Design review of a minibinder against a Helicobacter LUD domain-containing protein

Target sequence, possibly one domain of the full protein: MSKATILRDISNALKQNPLSVEKAHYTDIIIPVEQDPIAEYKRLQALNRAVVIECSKEEIASKINEVATKENITETLIPQSLMHLDLSIQKVCYDKTMEEMKDILFEIPCSVVEADYGVANLGITSMVSSSNQPRLASLITRCCVILLDKNKIKPNMSAVLCDVKAKYPQALPSNILFIAGPSRTADIELQVVFGVHGPQVVYVVLY

Starting binder, 64 residues: SEAEARARNEYLKARIAQVRRDLADFESKTDIIVEATFNIDRDENGDISAVSFSVVLRPKPPGQ

Predicted structure:
């Protein structure tokens, strides 16, 4: 049975019985299960094959160290704002241009990044750029550890973009990246620009 | 398994569609154009295995 046939069958059922489609899975709708946005975010992130770790703000460094041990990581890319974290592994700061860091980015197995938002109805994470290079670095390494404040989880992408508009009324950010879990193959745009796959393992440390 | 891969493919297609609806909702409520670029991974059978994306926000030209 082809995927096109399965999609057609679902679509046809919806057309025939729109008011009685209680058990049908809508091909173009994600049906929410959890009423709590944090719980829904966690559920959908797991479906996106990311590992969610909840902790307190004080536990962030210890959780990163636990991930590093589990993934056999000895060094990580990390933004300047997080250089103060007491990590058991070597920290390599994002302090150069992509051209200057290109060779380093391909050799370092992990990155730690701060997320600006979580999106509950999609189980995804976003980063608003004042600089695109840290976000691209997080897409290059095989392991990515994303730090997300629970209070920055929004119900949907429209809410995220409304908040971005409110915060940047005079100068809209040039790029907003959304990360939806690990990647096994790079897409065409990533392969053209960097010739790499996205992260194979994604952790979200939710604090 | 192949059944899990097919189910994931359907889920990820639904996620792409939901992203598009949310972006259109935002555009309908604002004077901002949203340009989205999707990065889609496929497995050996052509099933979608992962999706990421980025958006660029641009103001609408005056008079529109």

The binder met the target with one helix and two strands. Its helix ran from target L47, N48 and R49, past the loop bearing N121 and L122, to the target helix spanning M157 to K165. Its second strand paired backbone to backbone with target I176 and F178, while D41 on its first strand reached the target loop at S183 to T185.

All structures and binding changes described here were computed, and none was measured. Each step mutated the incumbent, the best design up to that point, and was judged against it.

Step 1. D47Y replaced a binder loop aspartate that had no lasting contact with the target. When assessed, the variant was predicted to perform like the starting design, which remained the incumbent. The tyrosine found no partner either. The pose shifted and binder D41 lost some contact with target R184 and T185, apparently at little cost.

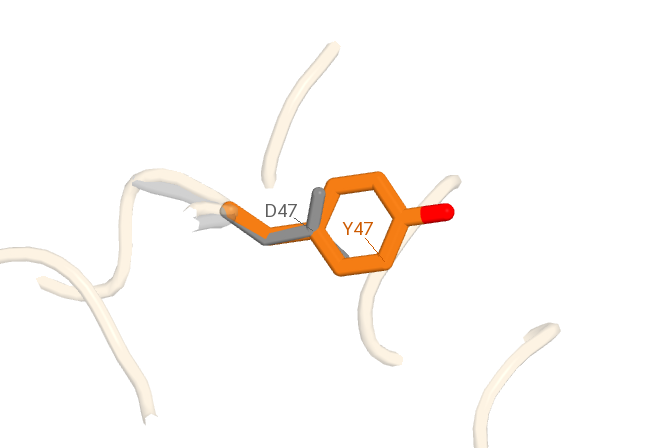
D47Y with the old binder laid onto the new pose, the old side chain gray and the new one orange; target residues, blue in close-ups, are too distant to appear here. In every panel, a dashed line is a polar contact in that particular model; the text follows the consensus of the predictions, so the two can differ.

Step 2. S52N changed a serine on the binder's second strand that only grazed target F178. Relative to the incumbent, it strengthened the predicted association and was kept. The asparagine donated or accepted a hydrogen bond at the backbone of target A180, and binder A50 settled against target S183. The longer amide probably reached a backbone group that the serine could not.

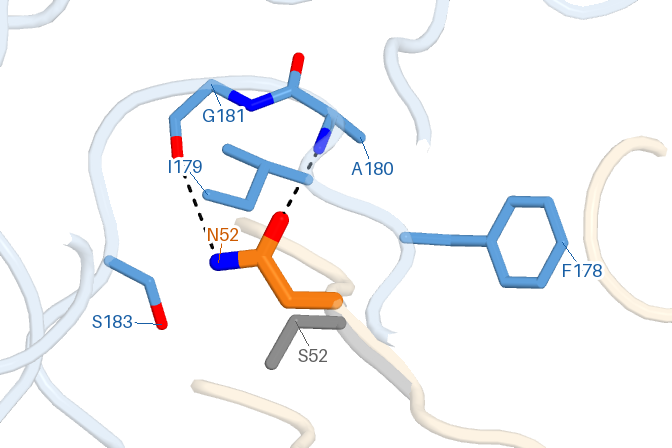
S52N beside target F178, I179, A180, G181 and S183.

Step 3. A14W and Q18N altered the binder helix, where A14 had no steady contact and Q18 rested on target L122. With this pair, modelled binding got worse, and both were dropped. W14 reached target I31 and binder D31 formed a salt bridge with target K165, but N18 scarcely met L122. Binder V19, D22 and D25 also lost contacts with target L122, N121 and S158, respectively. The helix seemed less well seated, through the added bulk, the shorter amide or both.

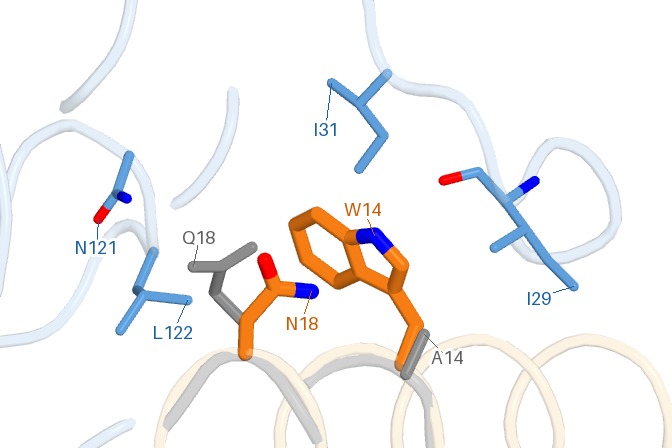
A14W and Q18N near target I29, I31, N121 and L122, with the old binder laid onto the new pose.

Step 4. N39F replaced an asparagine on the binder's first strand that lay against target T185. On assessment, the binder was expected to match the incumbent, so the mutation was not kept. The pose moved, the phenylalanine made no steady contact, and binder R15 came away from target L122. In this background the ring appeared to add nothing.

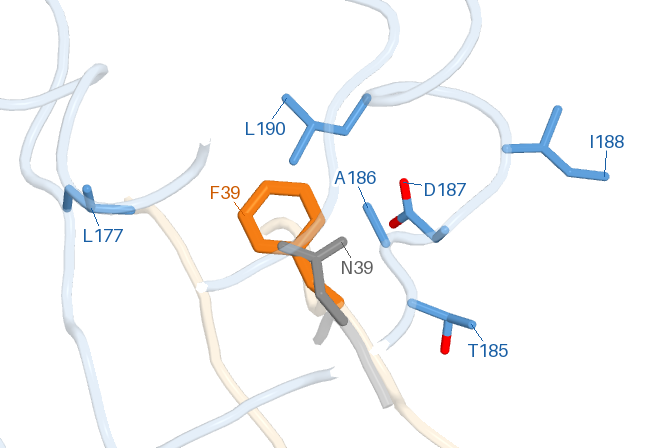
N39F with target L177, T185 to I188, and L190.

Step 5. R8K changed a binder helix arginine that hydrogen-bonded to the backbone of target L47 and lay against target R49, despite their like charges. Compared with the incumbent, it weakened the computed association and was discarded. The lysine touched target Y26 and stayed near the charge of R49, but lost the hydrogen bond and the R49 packing. Elsewhere, binder D22 met target N156 and binder A50 left target S183. Lysine probably kept the repulsion without the interactions that had offset it.

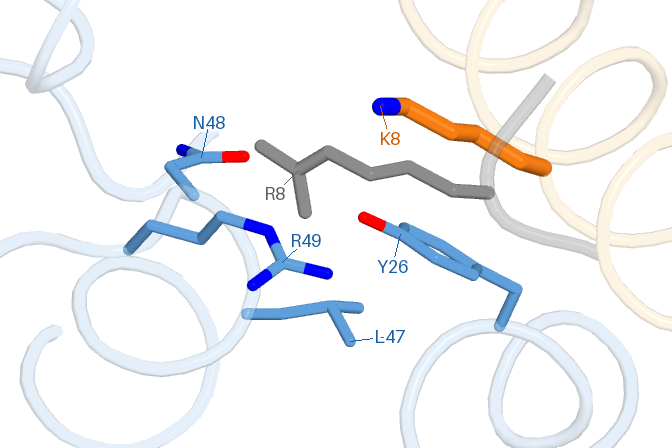
R8K among target Y26, L47, N48 and R49.

Step 6. R15F replaced a binder helix arginine that hydrogen-bonded to target N48 and leaned on target L122. Here predicted binding got better, and the variant became the incumbent. The phenylalanine sat among target I30, L122 and I124, an aliphatic patch that likely suited a nonpolar ring better than a charged group. Binder A14 also gained contact with target D28 and I29, and binder R21 bonded to the D28 backbone, although binder A50 left target S183.

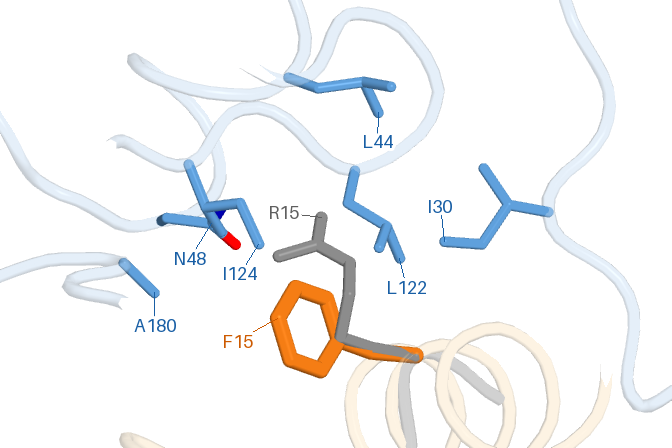
R15F among target I30, L44, N48, L122, I124 and A180.

Step 7. N39F and D47Y returned together. Binder N39 now touched target T185 and hydrogen-bonded to the backbone of target A186, while binder D47 still had no partner. Assessed as a pair, they were predicted to outperform the incumbent, and both were carried forward. F39 lay against target A186 and D187, while Y47 remained free. Binder V34 and N52 gained packing against target L161 and I179, respectively. Each mutation had been neutral alone, but in earlier designs, so the gain could have reflected either their combination or the changed background.

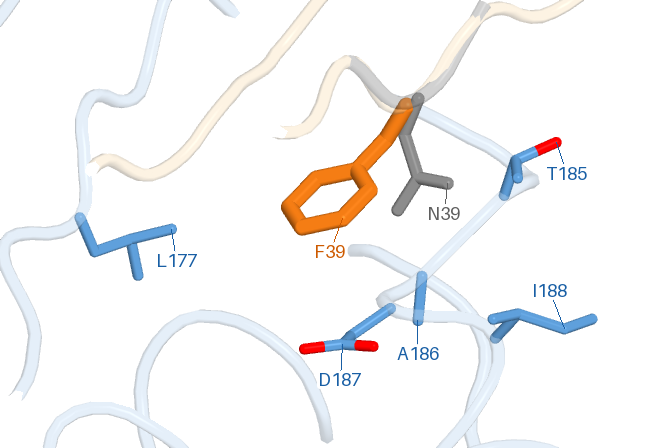
N39F beside target L177, T185, A186, D187 and I188.

Step 8. L23A shortened a binder helix leucine that contacted target M157, and A36I enlarged a first-strand alanine with no steady target contact. Relative to the incumbent, the pair strengthened the modelled association and was adopted. A23 only brushed M157, I36 did not engage the target, and binder F26 gained contact with target K165. These contacts did little to explain the result. Repacking within the binder was one possibility, and neither mutation could be credited alone.

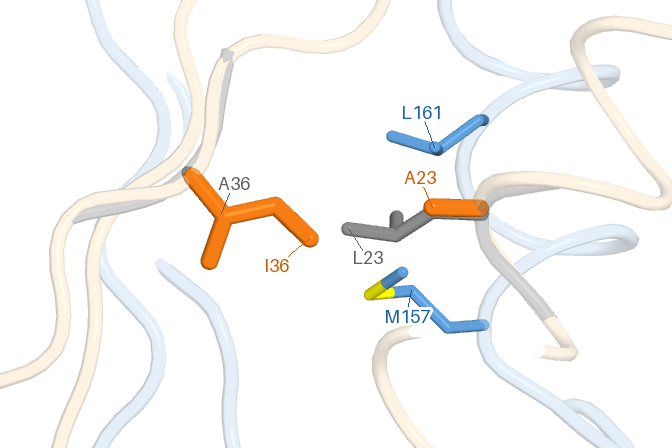
L23A and A36I with target M157 and L161.

Step 9. E10H and R21Y changed the binder helix, where E10 grazed target T27 and R21 hydrogen-bonded to the backbone of target D28. For these two, predicted binding stayed where it was, and the incumbent stood. H10 had no lasting contact, and Y21 exchanged the hydrogen bond for packing against target I6. Target I30 gained binder Q18 as a neighbour and lost binder Y11. The exchanges may have roughly cancelled.

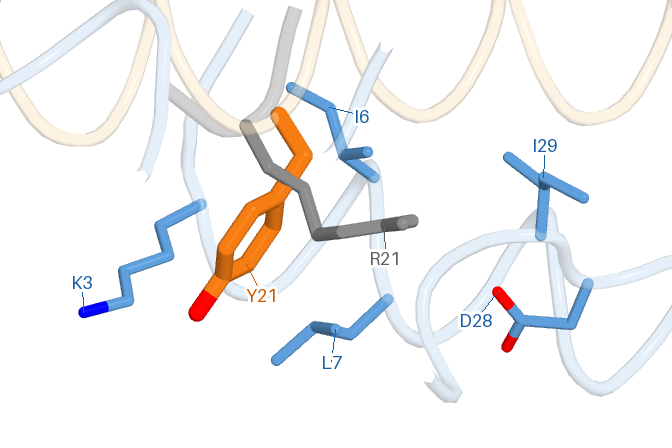
R21Y near target K3, I6, L7, D28 and I29.

Step 10. I33R and V34A fell on the binder's first strand, where I33 had no target partner and V34 touched target L161. The variant was assessed as performing like the incumbent in the predictions and was set aside. R33 made no steady contact, and A34 hardly reached L161. Binder V55 picked up contact with that leucine, perhaps compensating, while binder F26 parted from target K165.

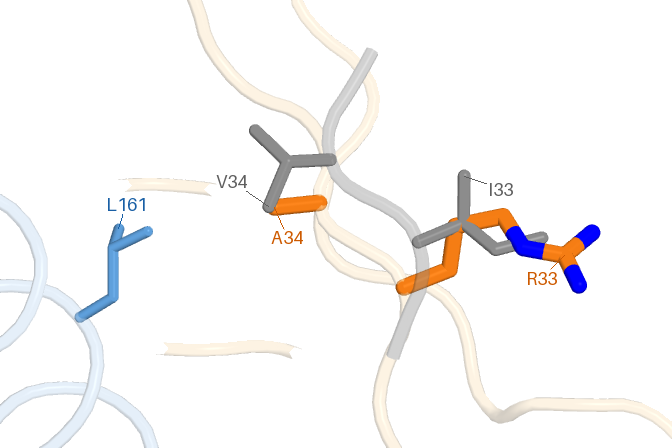
V34A and I33R with target L161.

Step 11. R6F and A14I put larger hydrophobic surfaces on the binder helix. R6 had no steady contact, whereas A14 rested on target D28 and I29. Against the incumbent, the pair did not alter the predicted association and was not retained. F6 reached target I10, I14 added target I30 to the alanine's contacts, and binder R21 met target I29. Extra packing along this part of the target seemed to be worth little.

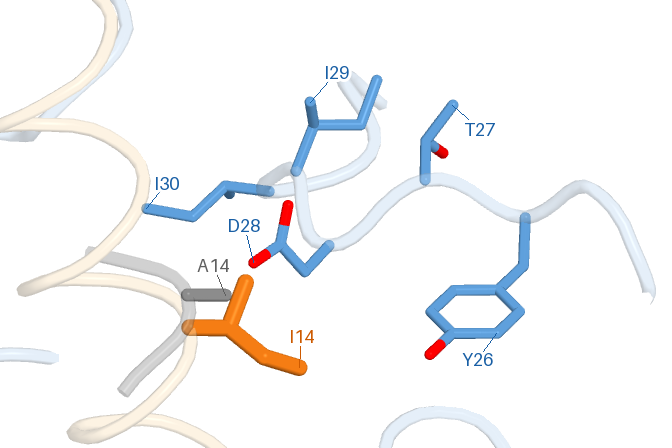
A14I alongside target Y26 to I30.

Step 12. R6Y replaced the same unengaged helix arginine, and N52H replaced the strand asparagine, which by now lay against target I179 and hydrogen-bonded to the backbone of target A180 and G181. When it came to this pair, computed binding got worse, and neither was kept. Y6 found no partner. H52 touched target I179 and S183 but made neither hydrogen bond, while binder F15 and F39 gained contact with target A180 and I188, respectively. The missing bonds were the likelier cause, though N52H was not tested alone.

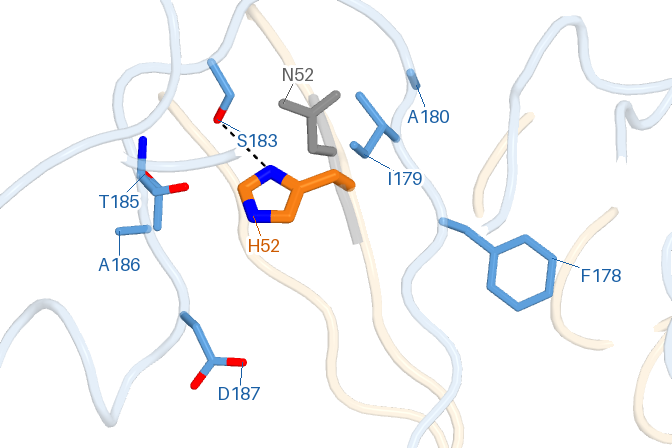
N52H with target F178 to A180, S183, and T185 to D187.

Step 13. V19M changed a binder helix valine that touched target L122 and M157. D41H changed the first-strand aspartate that hydrogen-bonded to target S183 and T185 and to the backbone of R184 and T185. Once assessed, the binder was predicted to underperform the incumbent by a wide margin and was rejected. M19 kept the valine's partners, but H41 held only a hydrogen bond to the backbone of target A186, and binder N52 lost its bond to target G181. A compact carboxylate suits a loop offering hydroxyls and backbone amides, so losing that network probably mattered most, although crowding by the methionine could not be excluded.

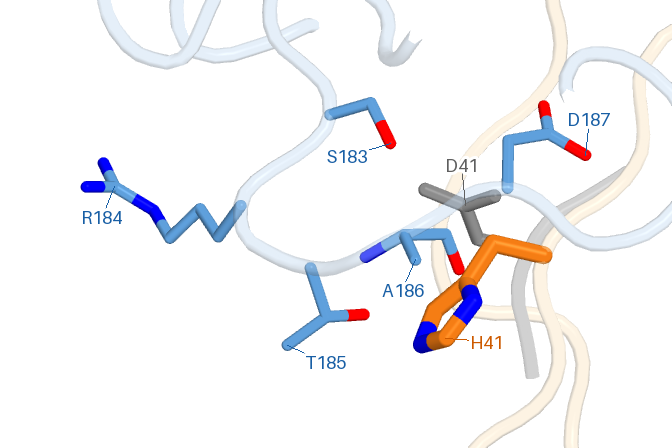
D41H at the target loop from S183 to D187.

Step 14. N52Y, on its own, replaced the binder asparagine that touched target I179 and bonded to the backbone of A180 and G181. Relative to the incumbent, it weakened the expected association and was dropped. The tyrosine spread across target L139, I179, G181, S183 and P199 and still bonded to G181, but not to A180. Broader packing apparently could not replace the amide's fit to the backbone.

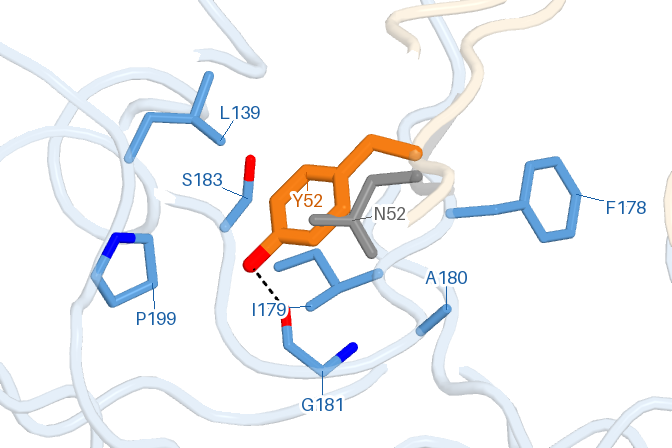
N52Y among target L139, F178 to G181, S183 and P199.

Step 15. Q18M changed the binder helix glutamine resting on target L122, and N52M removed the amide bonded to target A180 and G181. With both methionines in place, predicted binding got worse, and the incumbent stayed. M18 touched target I29, I30, N121 and L122, while M52 touched target L177, I179 and G198 without hydrogen bonding. Binder E4 and Y11 gained contacts around target K23 to H25, as Y11 and A14 lost theirs at target D28 to I30. The result fitted a need for the A180 bond, but the two mutations could not be separated.

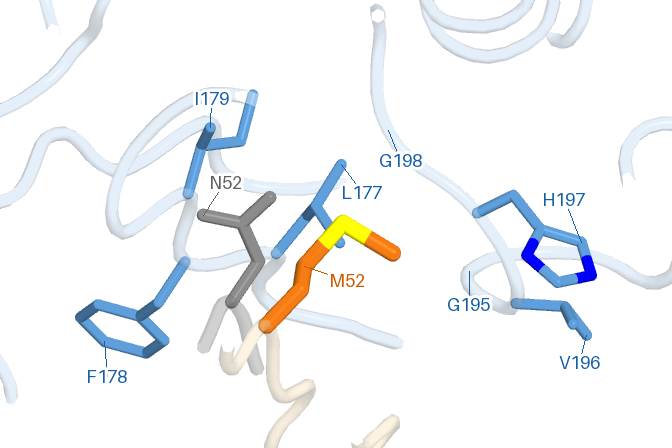
N52M with target L177 to I179 and G195 to G198.

Step 16. D22L replaced a binder helix aspartate that hydrogen-bonded to target N121 and the backbone of target M157, against which it also lay. V56S replaced a second-strand valine that skimmed target S174 and N175. Assessed together, they were computed to underperform the incumbent and were discarded. L22 kept only the M157 packing, and S56 bonded to the S174 backbone. Binder Y11 and A14 again left target D28 to I30, while new contacts included a salt bridge from binder D31 to target K165. Leucine's inability to satisfy the aspartate's polar partners was a plausible cause, though it was not isolated.

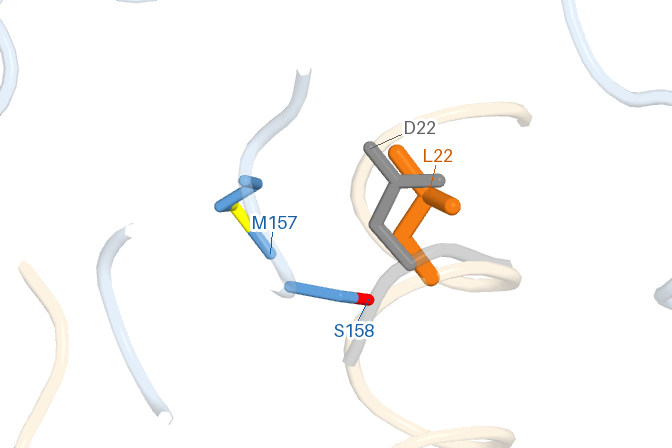
D22L beside target M157 and S158, with the old binder laid onto the new pose.

Step 17. S49T added a methyl group to a serine on the binder's second strand that had only fleeting contact with target R49. Compared with the incumbent, it left the modelled association unchanged and was not adopted. The threonine engaged that arginine just as lightly, suggesting a peripheral position.

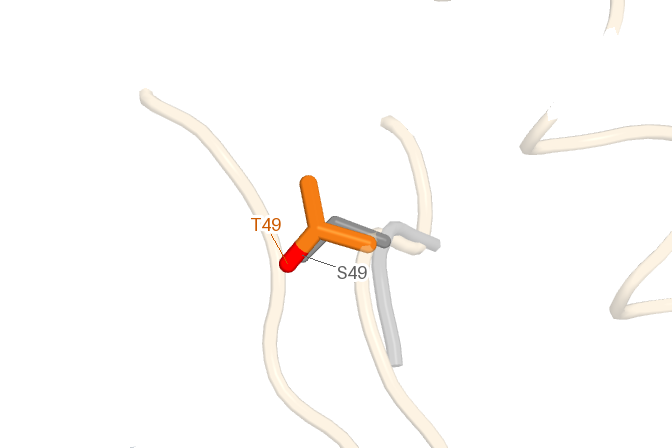
S49T, with no target residue near enough to be drawn.

Step 18. K13Q removed the charge from a binder helix lysine with no steady target contact. As for predicted binding, it stayed where it was, and so did the incumbent. The glutamine had no partner either, so the charge probably contributed little to the interface.

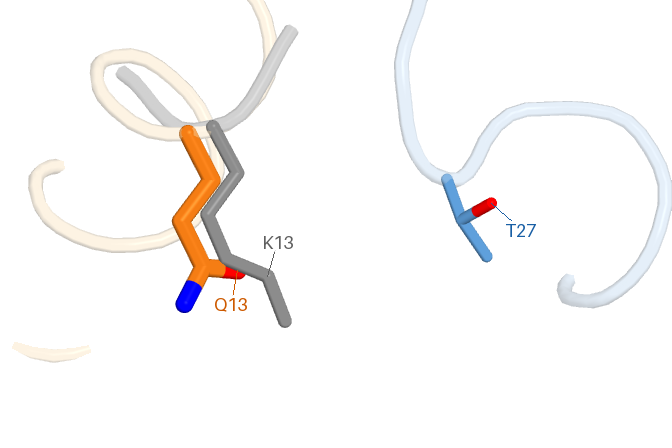
K13Q with target T27.

The best design was the one from step 8, carrying R15F, L23A, A36I, N39F, D47Y and S52N. It was predicted to bind far better than the starting design, and its interface was modelled with confidence.

Final binder: SEAEARARNEYLKAFIAQVRRDAADFESKTDIIVEITFFIDRDENGYISAVNFSVVLRPKPPGQ

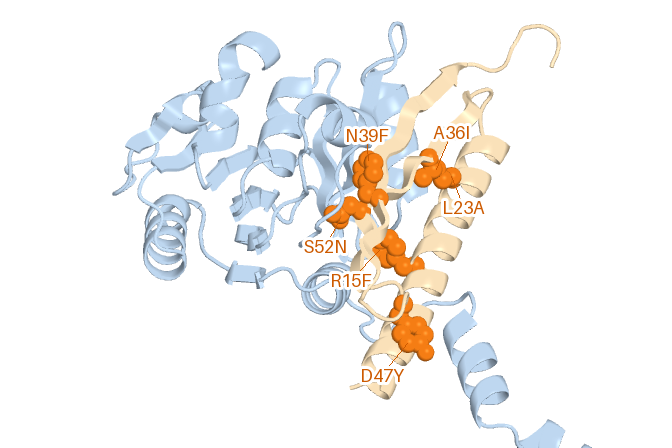
The whole final complex, with the target pale blue, the binder pale orange and the side chains that differ from the start as orange spheres.

Along the binder helix, the predictions favored phenylalanine over arginine at position 15, facing the hydrophobic patch of target I30, L122 and I124. At position 8 they favored arginine over lysine, probably for its reach to the backbone of target L47. They also supported keeping aspartate at position 22 for target N121 and the M157 backbone, on the evidence of a double mutant.

On the binder strands, the predictions favored compact polar side chains facing the target loop from A180 to T185. Asparagine at position 52 ranked above every alternative tried and was the only one that bonded to the A180 backbone. Aspartate at position 41 anchored the rest of that loop, and the largest predicted loss came from the pair that removed it. Binder Y11, F26, F53, V55 and L57 supplied hydrophobic packing in both the starting and final designs, with F53 and V55 also pairing with the target strand, but none was mutated. F39 with Y47, and A23 with I36, were favored only as pairs.

The predictions argued against exchanging the hydrogen bonds at binder positions 22, 41 and 52 for bulkier or more hydrophobic side chains, even where those touched more of the target. They also disfavored W14 together with N18. The mutations tried at positions 10, 13, 21, 33, 34 and 49 were tolerated but brought no predicted gain.